# A minibinder against a Xanthomonadaceae nucleotidyltransferase domain-containing protein

The starting design was a 71-residue minibinder that met its target with an N-terminal loop and two helices.

Target protein: MNALNVLALPQVLMRLEQVRVSLEGARTYLFGSITTGRRPAGDLDVLVVCADDVDSDRARKIMSSVCADYPVHLMIMTFAEEAELEFIAGVNAIEVDGRNA

Starting binder: SNPGENLSAGTMLPLLARIRDKIMKDPDPTLAIKIFEKYADGIKEYAKDAKDPKRKAVKEALEKVEKAINQ

In silico complex, binder last:
């Protein structure tokens, strides 16, 4: 085991893949230091974009186990909120699933 | 828990910047203000003791949003 491995990105990505089906049409993105090449970051910034507030509440519950197991900073928006702020473009977020579903 | 509680400074800063920009430019900033209110308590808690550069930067960004709202 690497003693300097504070955050295991592959393990977080695997966990995000495992919960993706439960997130029911939400889109998941990474942003922050991992997208800018500043390493090692002690944490990971994740954005989940959902259809409405009900889906946002469900996504928060689903993601709570990921946030408990890994140093993930979670932001959840609705599609309307993201469109209002253009947040994805503003932070150059990268979608976890690079293919359109 | 509340939406602002689990954010990093690296998230808070671009969020506040995007919100401020929309408030300043949009004739009807209602949705941008609602988004701000969703995160405000957590961001204020993070910024209340601005003892380091990250917290200080968030505090300054927060003040700019609040100023924009009150104009």
């Amino acid at each position: 085991m690497n003693a300097l491995n504070v955050l295991a990105l592959p393990q977080v990505l695997m966990r995000l893949e495992q919960v993706r089906v439960s997130l029911e049409g939400a889109r998941t993105y990474l942003f922050g230091s991992i997208t800018t090449g500043r390493r090692p970051a002690g944490d990971l910034d994740v954005l989940v974009v959902c259809a409405d507030d009900v889906d946002s509440d469900r996504a928060r519950k689903i993601m709570s186990s990921v946030c408990a197991d890994y140093p993930v900073h979670l932001m959840i928006m609705t599609f309307a909120e993201e469109a209002e702020l253009e947040f994805i473009a503003g932070v150059n977020a990268i979608e976890v699933d690079g293919r359109n579903a | 828990s509340n939406p602002g509680e689990n954010l990093s400074a690296g998230t808070m800063l671009p969020l506040l910047a995007r919100i401020r920009d929309k408030i300043m430019k949009d004739p009807d900033p209602t949705l941008a203000i609602k988004i701000f209110e969703k995160y405000a308590d957590g961001i204020k808690e993070y910024a209340k003791d601005a003892k380091d550069p990250k917290r200080k930067a968030v505090k300054e960004a927060l003040e700019k949003v609040e100023k924009a709202i009150n104009q």

The loop lay along the target strand carrying His73 and Met75. Helix 1 reached target Phe31, Asp45, Leu85, Phe87 and Val91, while helix 2 lay against target Met75, Glu81, Glu84 and Leu85. All structures and binding outcomes were computed, and none was measured. Each variant was made from, and compared with, the best design so far, called the template.

## Helix 1 beside target Leu85

The paired changes R18N and A32R seemed, in prediction, to hurt binding badly. Binder Arg18 had hydrogen-bonded to the backbone of target Leu85 and rested on Leu85 and Gly90, while Ala32 in helix 2 had only grazed target Glu84. The variant had no reliable placement, so neither change could be singled out.

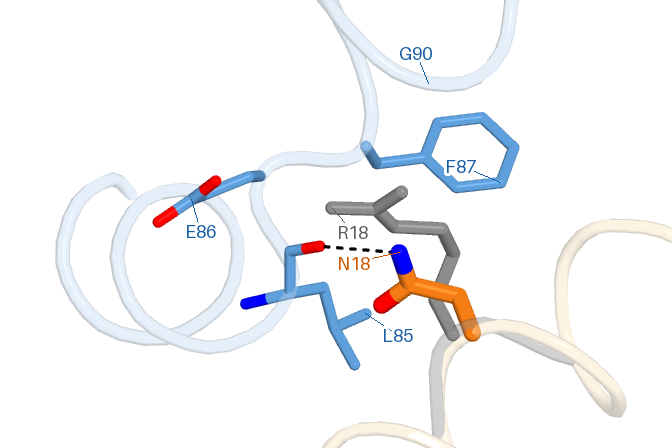
R18N near target Leu85, Phe87 and Gly90, with the old side chain gray, the new one orange and target residues blue. The close-ups each come from a single predicted structure, whose polar contacts are dashed; only those that persist from model to model count as bonds in the text.

The predicted effect of R18T on affinity was detrimental. Binder Thr18 still touched target Leu85 but lost the backbone hydrogen bond and the Gly90 contact. Threonine was probably too short to cover this surface, and the starting design remained the template.

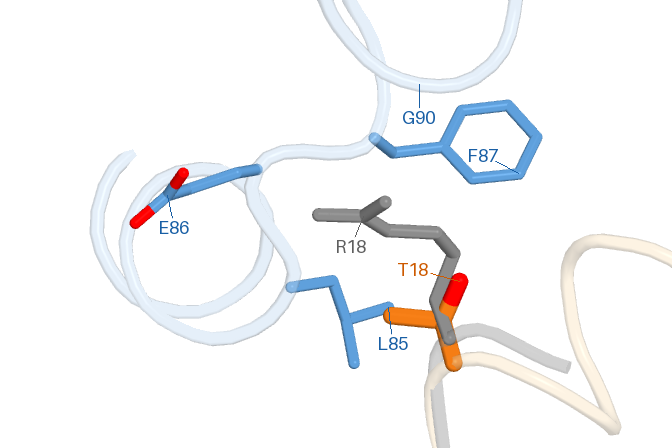
R18T beside target Leu85, Glu86, Phe87 and Gly90.

## The loop and helix 2 along the target strand

When it came to N6W, modelled binding stayed about where it was. Binder Asn6 had made a hydrogen bond from its backbone to target His73, whereas tryptophan lay against target Arg60 and Ser64. Binder Thr11 also lost its bond to target Asp45. New packing may have offset the lost bonds, and the change was not kept.

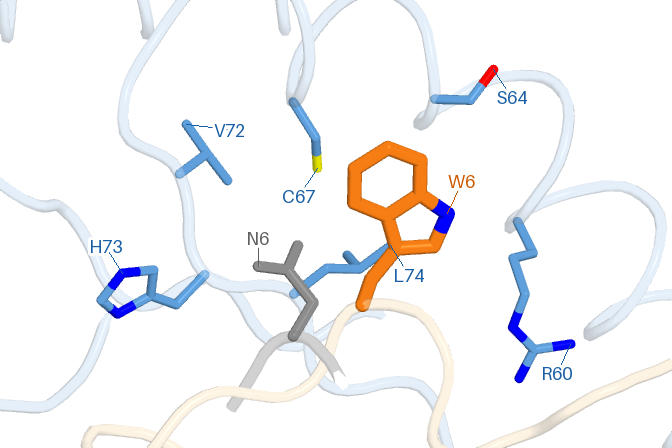
N6W among target Arg60, Ser64, Val72 and His73.

The Y39F variant was predicted to bind the target better. Binder Tyr39, in helix 2, had packed against target Met75 and hydrogen-bonded to the backbone of Ile76. Phenylalanine, lacking the hydroxyl, only brushed both, so the contacts did not explain the gain. Possibly the hydroxyl had cost more to bury than its bond repaid. This variant became the template.

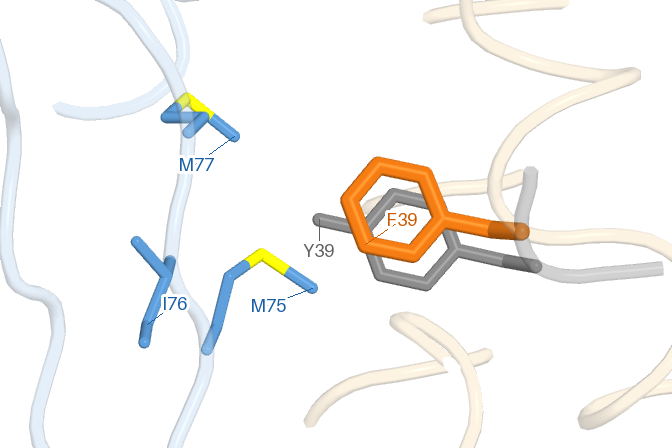
Y39F next to target Met75, Ile76 and Met77.

The short version for T11A with I35K was a prediction of much worse binding. Binder Thr11 had bonded to target Asp45 and touched Phe31 and Met75, and Ile35 had nestled against target Glu81, Glu84 and Leu85. No dependable complex emerged. Losing a hydroxyl or putting a charge against a leucine could each have been responsible.

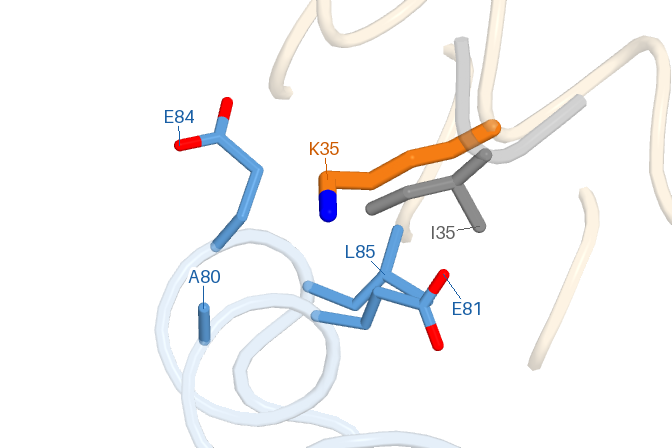
I35K facing target Glu81, Glu84 and Leu85.

Together, L7I and A32L seemed to hurt modelled binding. Binder Ile7 touched target Met75 as leucine had, and Leu32 made fuller contact with target Glu84. Although contacts appeared elsewhere, binder Asn6 lost a bond to the backbone of target Val72, and Thr11 lost target Asp45 and Met75. Those losses may have outweighed the gains, and the pair was dropped.

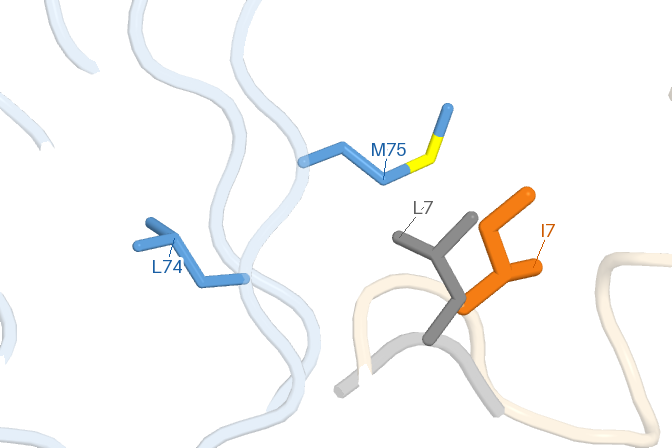
L7I beside target Leu74 and Met75.

No real effect on affinity was expected from E5Q. Binder Glu5, in the loop, had hardly reached target Leu74, and glutamine only skimmed Leu74 and Arg60. The charge apparently mattered little at so peripheral a position, and the template stood.

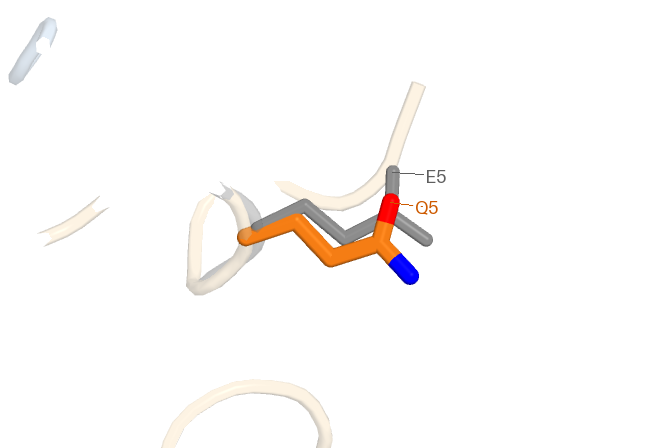
E5Q, with no target residue near enough to be drawn.

## Around target Glu81 and Glu84

With K22E, computed binding got worse. Binder Lys22, in helix 1, had lain against target Glu84. Glutamate kept that contact and added Leu85, but brought two negative charges together. Repulsion was the likely cost, so lysine stayed.

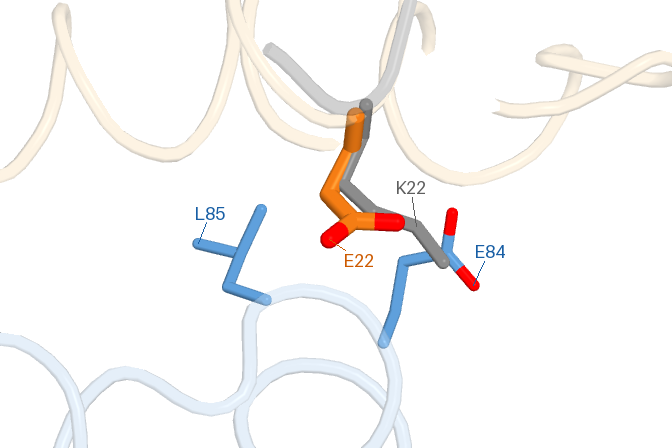
K22E next to target Glu84 and Leu85.

The variant with R18S and I35Q probably bound far worse, by prediction. Binder Arg18 had reached the backbone of target Leu85 along with Phe87 and Gly90, and Ile35 had covered target Glu81, Glu84 and Leu85. No trustworthy arrangement was found. Both replacements offered less nonpolar surface, but their shares of the loss could not be separated.

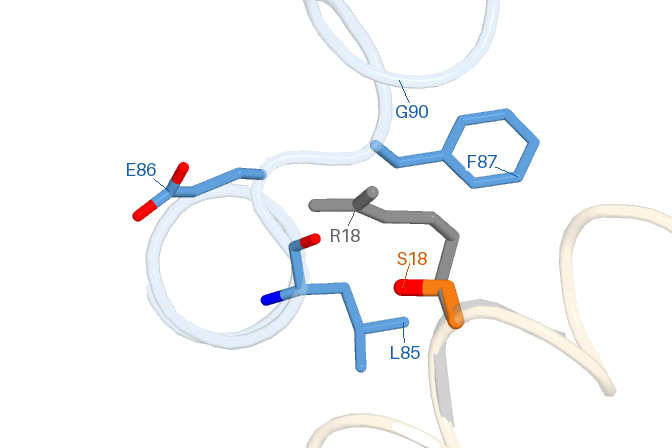
R18S near target Leu85, Phe87 and Gly90, with the variant laid onto the template's pose.

In short, K38R was predicted to weaken binding. In the template, binder Lys38 of helix 2 formed salt bridges with both target Asp53 and Glu81. Arginine kept only the Glu81 bridge, and binder Asn6 lost a backbone bond to target Leu74. Lysine's compact charged tip apparently fitted between the two acids better than a broad guanidinium group, and it was retained.

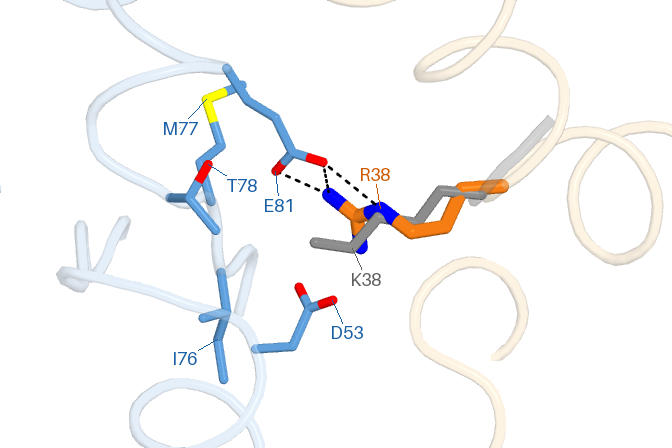
K38R with target Asp53, Thr78 and Glu81.

The L31V and A32E changes seemed to hurt predicted binding greatly. Binder residues 31 and 32 had both faced target Glu84, but the binder now sat differently, with Val31 on target Val91 and Glu32 making no consistent contact. Either the shorter side chain or an acid near Glu84 might have disfavored the old placement.

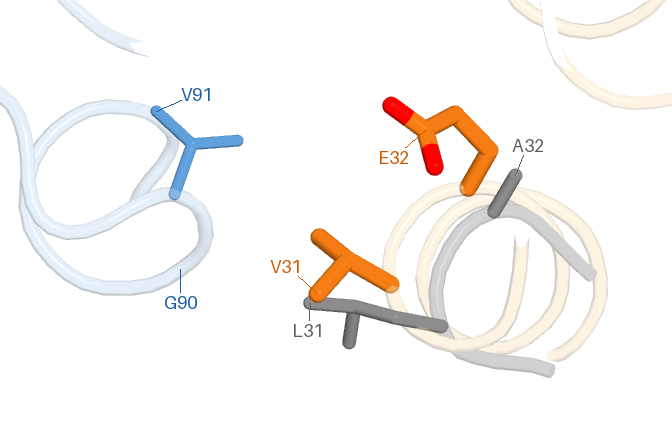
L31V and A32E with target Gly90 and Val91, the old binder laid onto the new pose.

## Helix 1 and the loop leading into it

The computed effect of P14A on affinity was beneficial. Binder Pro14 had rested on target Val91, whereas alanine only grazed Phe87 and Val91, and the backbone of binder Asn2 gained a bond to target Arg60. Proline cannot donate a backbone hydrogen bond, so alanine may have helped by making helix 1 more regular. The change joined Y39F in the template.

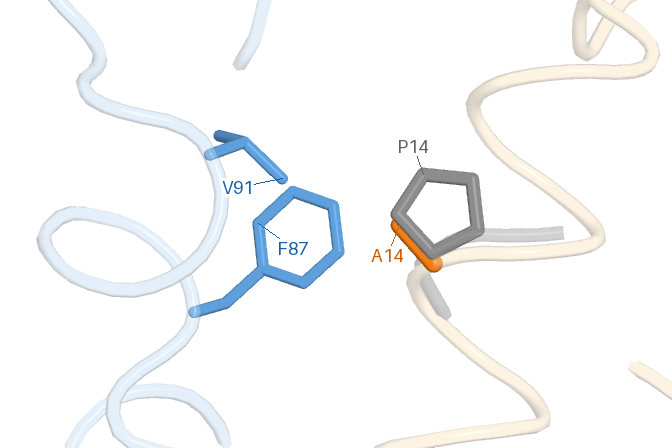
P14A beside target Phe87 and Val91.

As for N6A, predicted binding got worse. In this template, binder Asn6 hydrogen-bonded to target His73 and the backbone of Val72, and paired its own backbone with Leu74. Alanine scarcely touched the strand, and binder Lys38 also lost target Asp53. Unlike tryptophan, alanine probably had too little surface to make up for the missing bonds. Asn6 stayed.

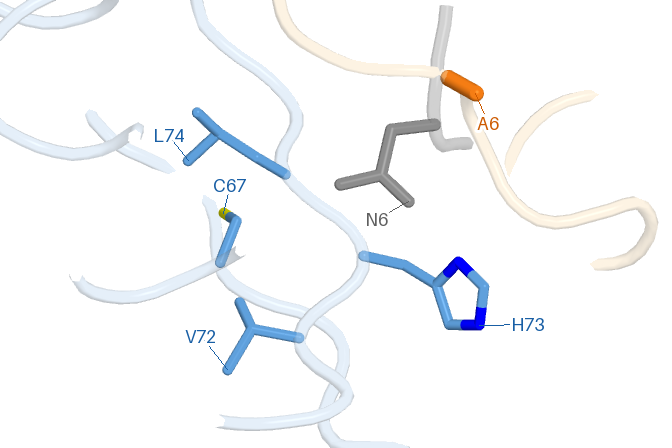
N6A along target Val72, His73 and Leu74.

The T11R variant was expected to bind far worse. Binder Arg11 turned threonine's hydrogen bond with target Asp45 into a salt bridge and still touched Phe31, but it lost Met75. The binder's loop also lost bonds to target Arg60, Val72 and His73. The long side chain probably disturbed the loop's fit, a cost that the salt bridge did not repay, so Thr11 stayed.

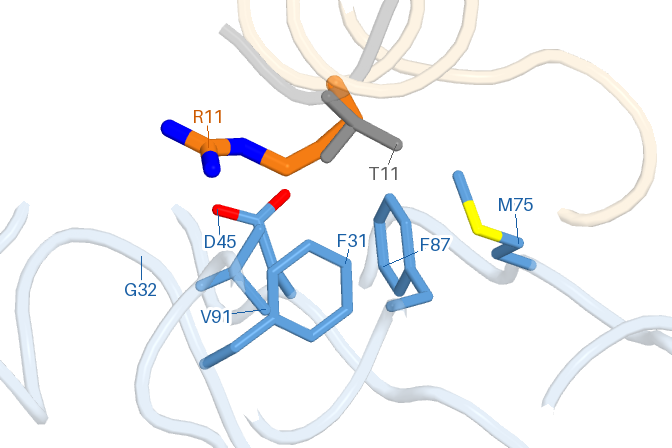
T11R among target Phe31, Asp45, Met75 and Phe87.

## Both helices and the target surface from Glu81 to Gly90

The short version for R18L with A40K was likely better binding, as modelled. Binder Arg18 had bonded to the backbones of target Leu85 and Glu86 and lain across Leu85, Phe87 and Gly90. Leucine kept only Phe87, an aromatic partner well suited to a nonpolar side chain. Binder position 40, in helix 2, had no lasting target contact before or after. Neither change could be credited alone, and both entered the template.

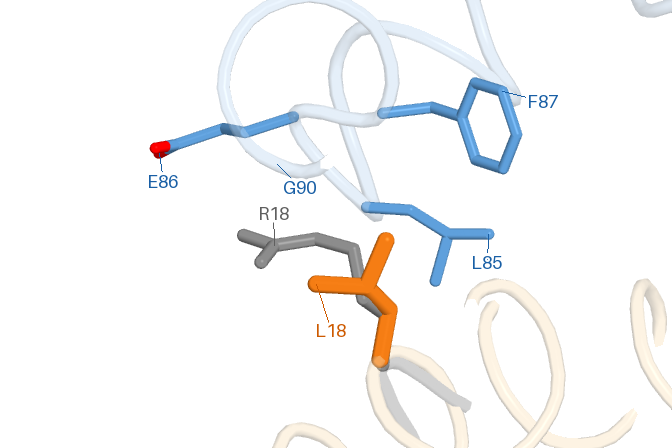
R18L beside target Leu85, Glu86, Phe87 and Gly90.

The N6D and I35M pair seemed to hurt computed binding severely. Binder Asn6 had held the target strand from Val72 to Leu74, and Ile35 had sat against target Glu81, Glu84 and Leu85. The variant could not be placed with confidence. Aspartate lacks asparagine's side-chain hydrogen-bond donor and methionine is more flexible than isoleucine, so either could have mattered.

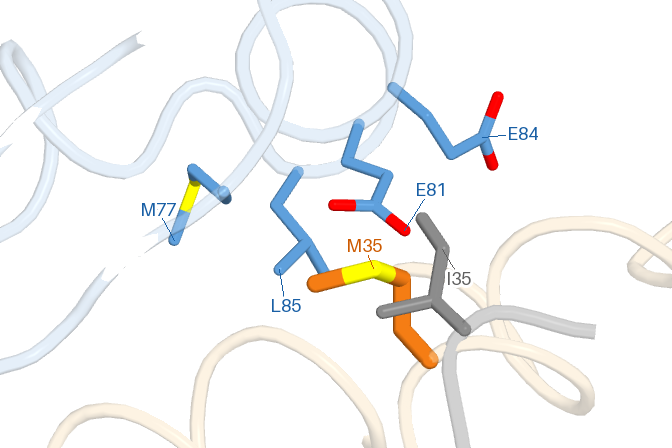
I35M near target Met77, Glu81, Glu84 and Leu85.

The predicted effect of K22E with K40A was strongly detrimental. Binder Glu22 again set a negative charge against target Glu84, position 40 remained away from the target, and binder Asn6 lost its bond to target His73. The drop exceeded that of K22E alone, hinting at an indirect role for Lys40, although the templates differed. Neither change was kept.

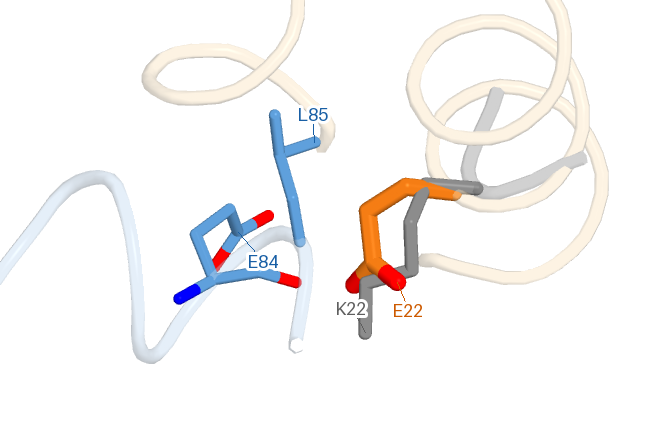
K22E facing target Glu84 and Leu85.

## What the target wanted

The best design carried P14A, R18L, Y39F and A40K, and was predicted to bind far better than the start, with a confidently modelled interface.

Final binder: SNPGENLSAGTMLALLALIRDKIMKDPDPTLAIKIFEKFKDGIKEYAKDAKDPKRKAVKEALEKVEKAINQ

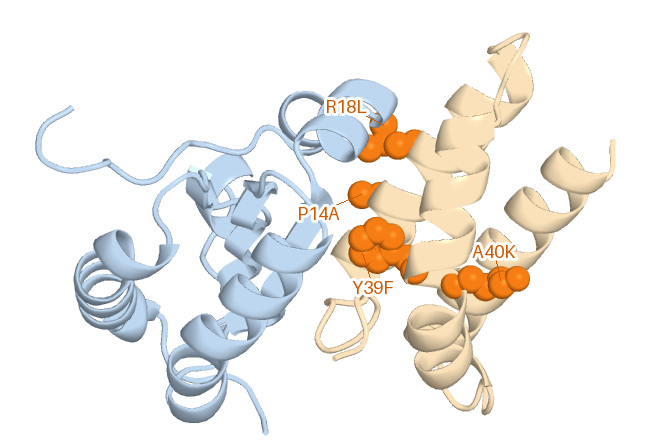
The final complex, with the target pale blue, the binder pale orange and side chains that differ from the start as orange spheres.

Along the target strand, the predictions favored precise hydrogen bonding: binder Asn6 with target Val72 to Leu74, and the small hydroxyl side chains of Ser8 and Thr11 with target Asp45. Tryptophan was tolerated at position 6, but alanine there and arginine at 11 were disfavored.

Nonpolar side chains carried the middle of the modelled interface. Binder Leu7, Leu15 and Phe39 covered target Met75, Leu15 and Leu18 met target Phe87, and Ile19 and Ile35 met target Leu85. The predictions preferred phenylalanine to tyrosine at 39 and alanine to proline at 14. Every variant with a short polar residue at 18 or a replacement for Ile35 fared worse, although Ile35 was never changed alone.

At the acidic edge, the predictions favored binder Lys38 between target Asp53 and Glu81, and Lys22 beside target Glu84. They argued against adding negative charge near Glu84, and against trading the loop's hydrogen bonds for a single salt bridge.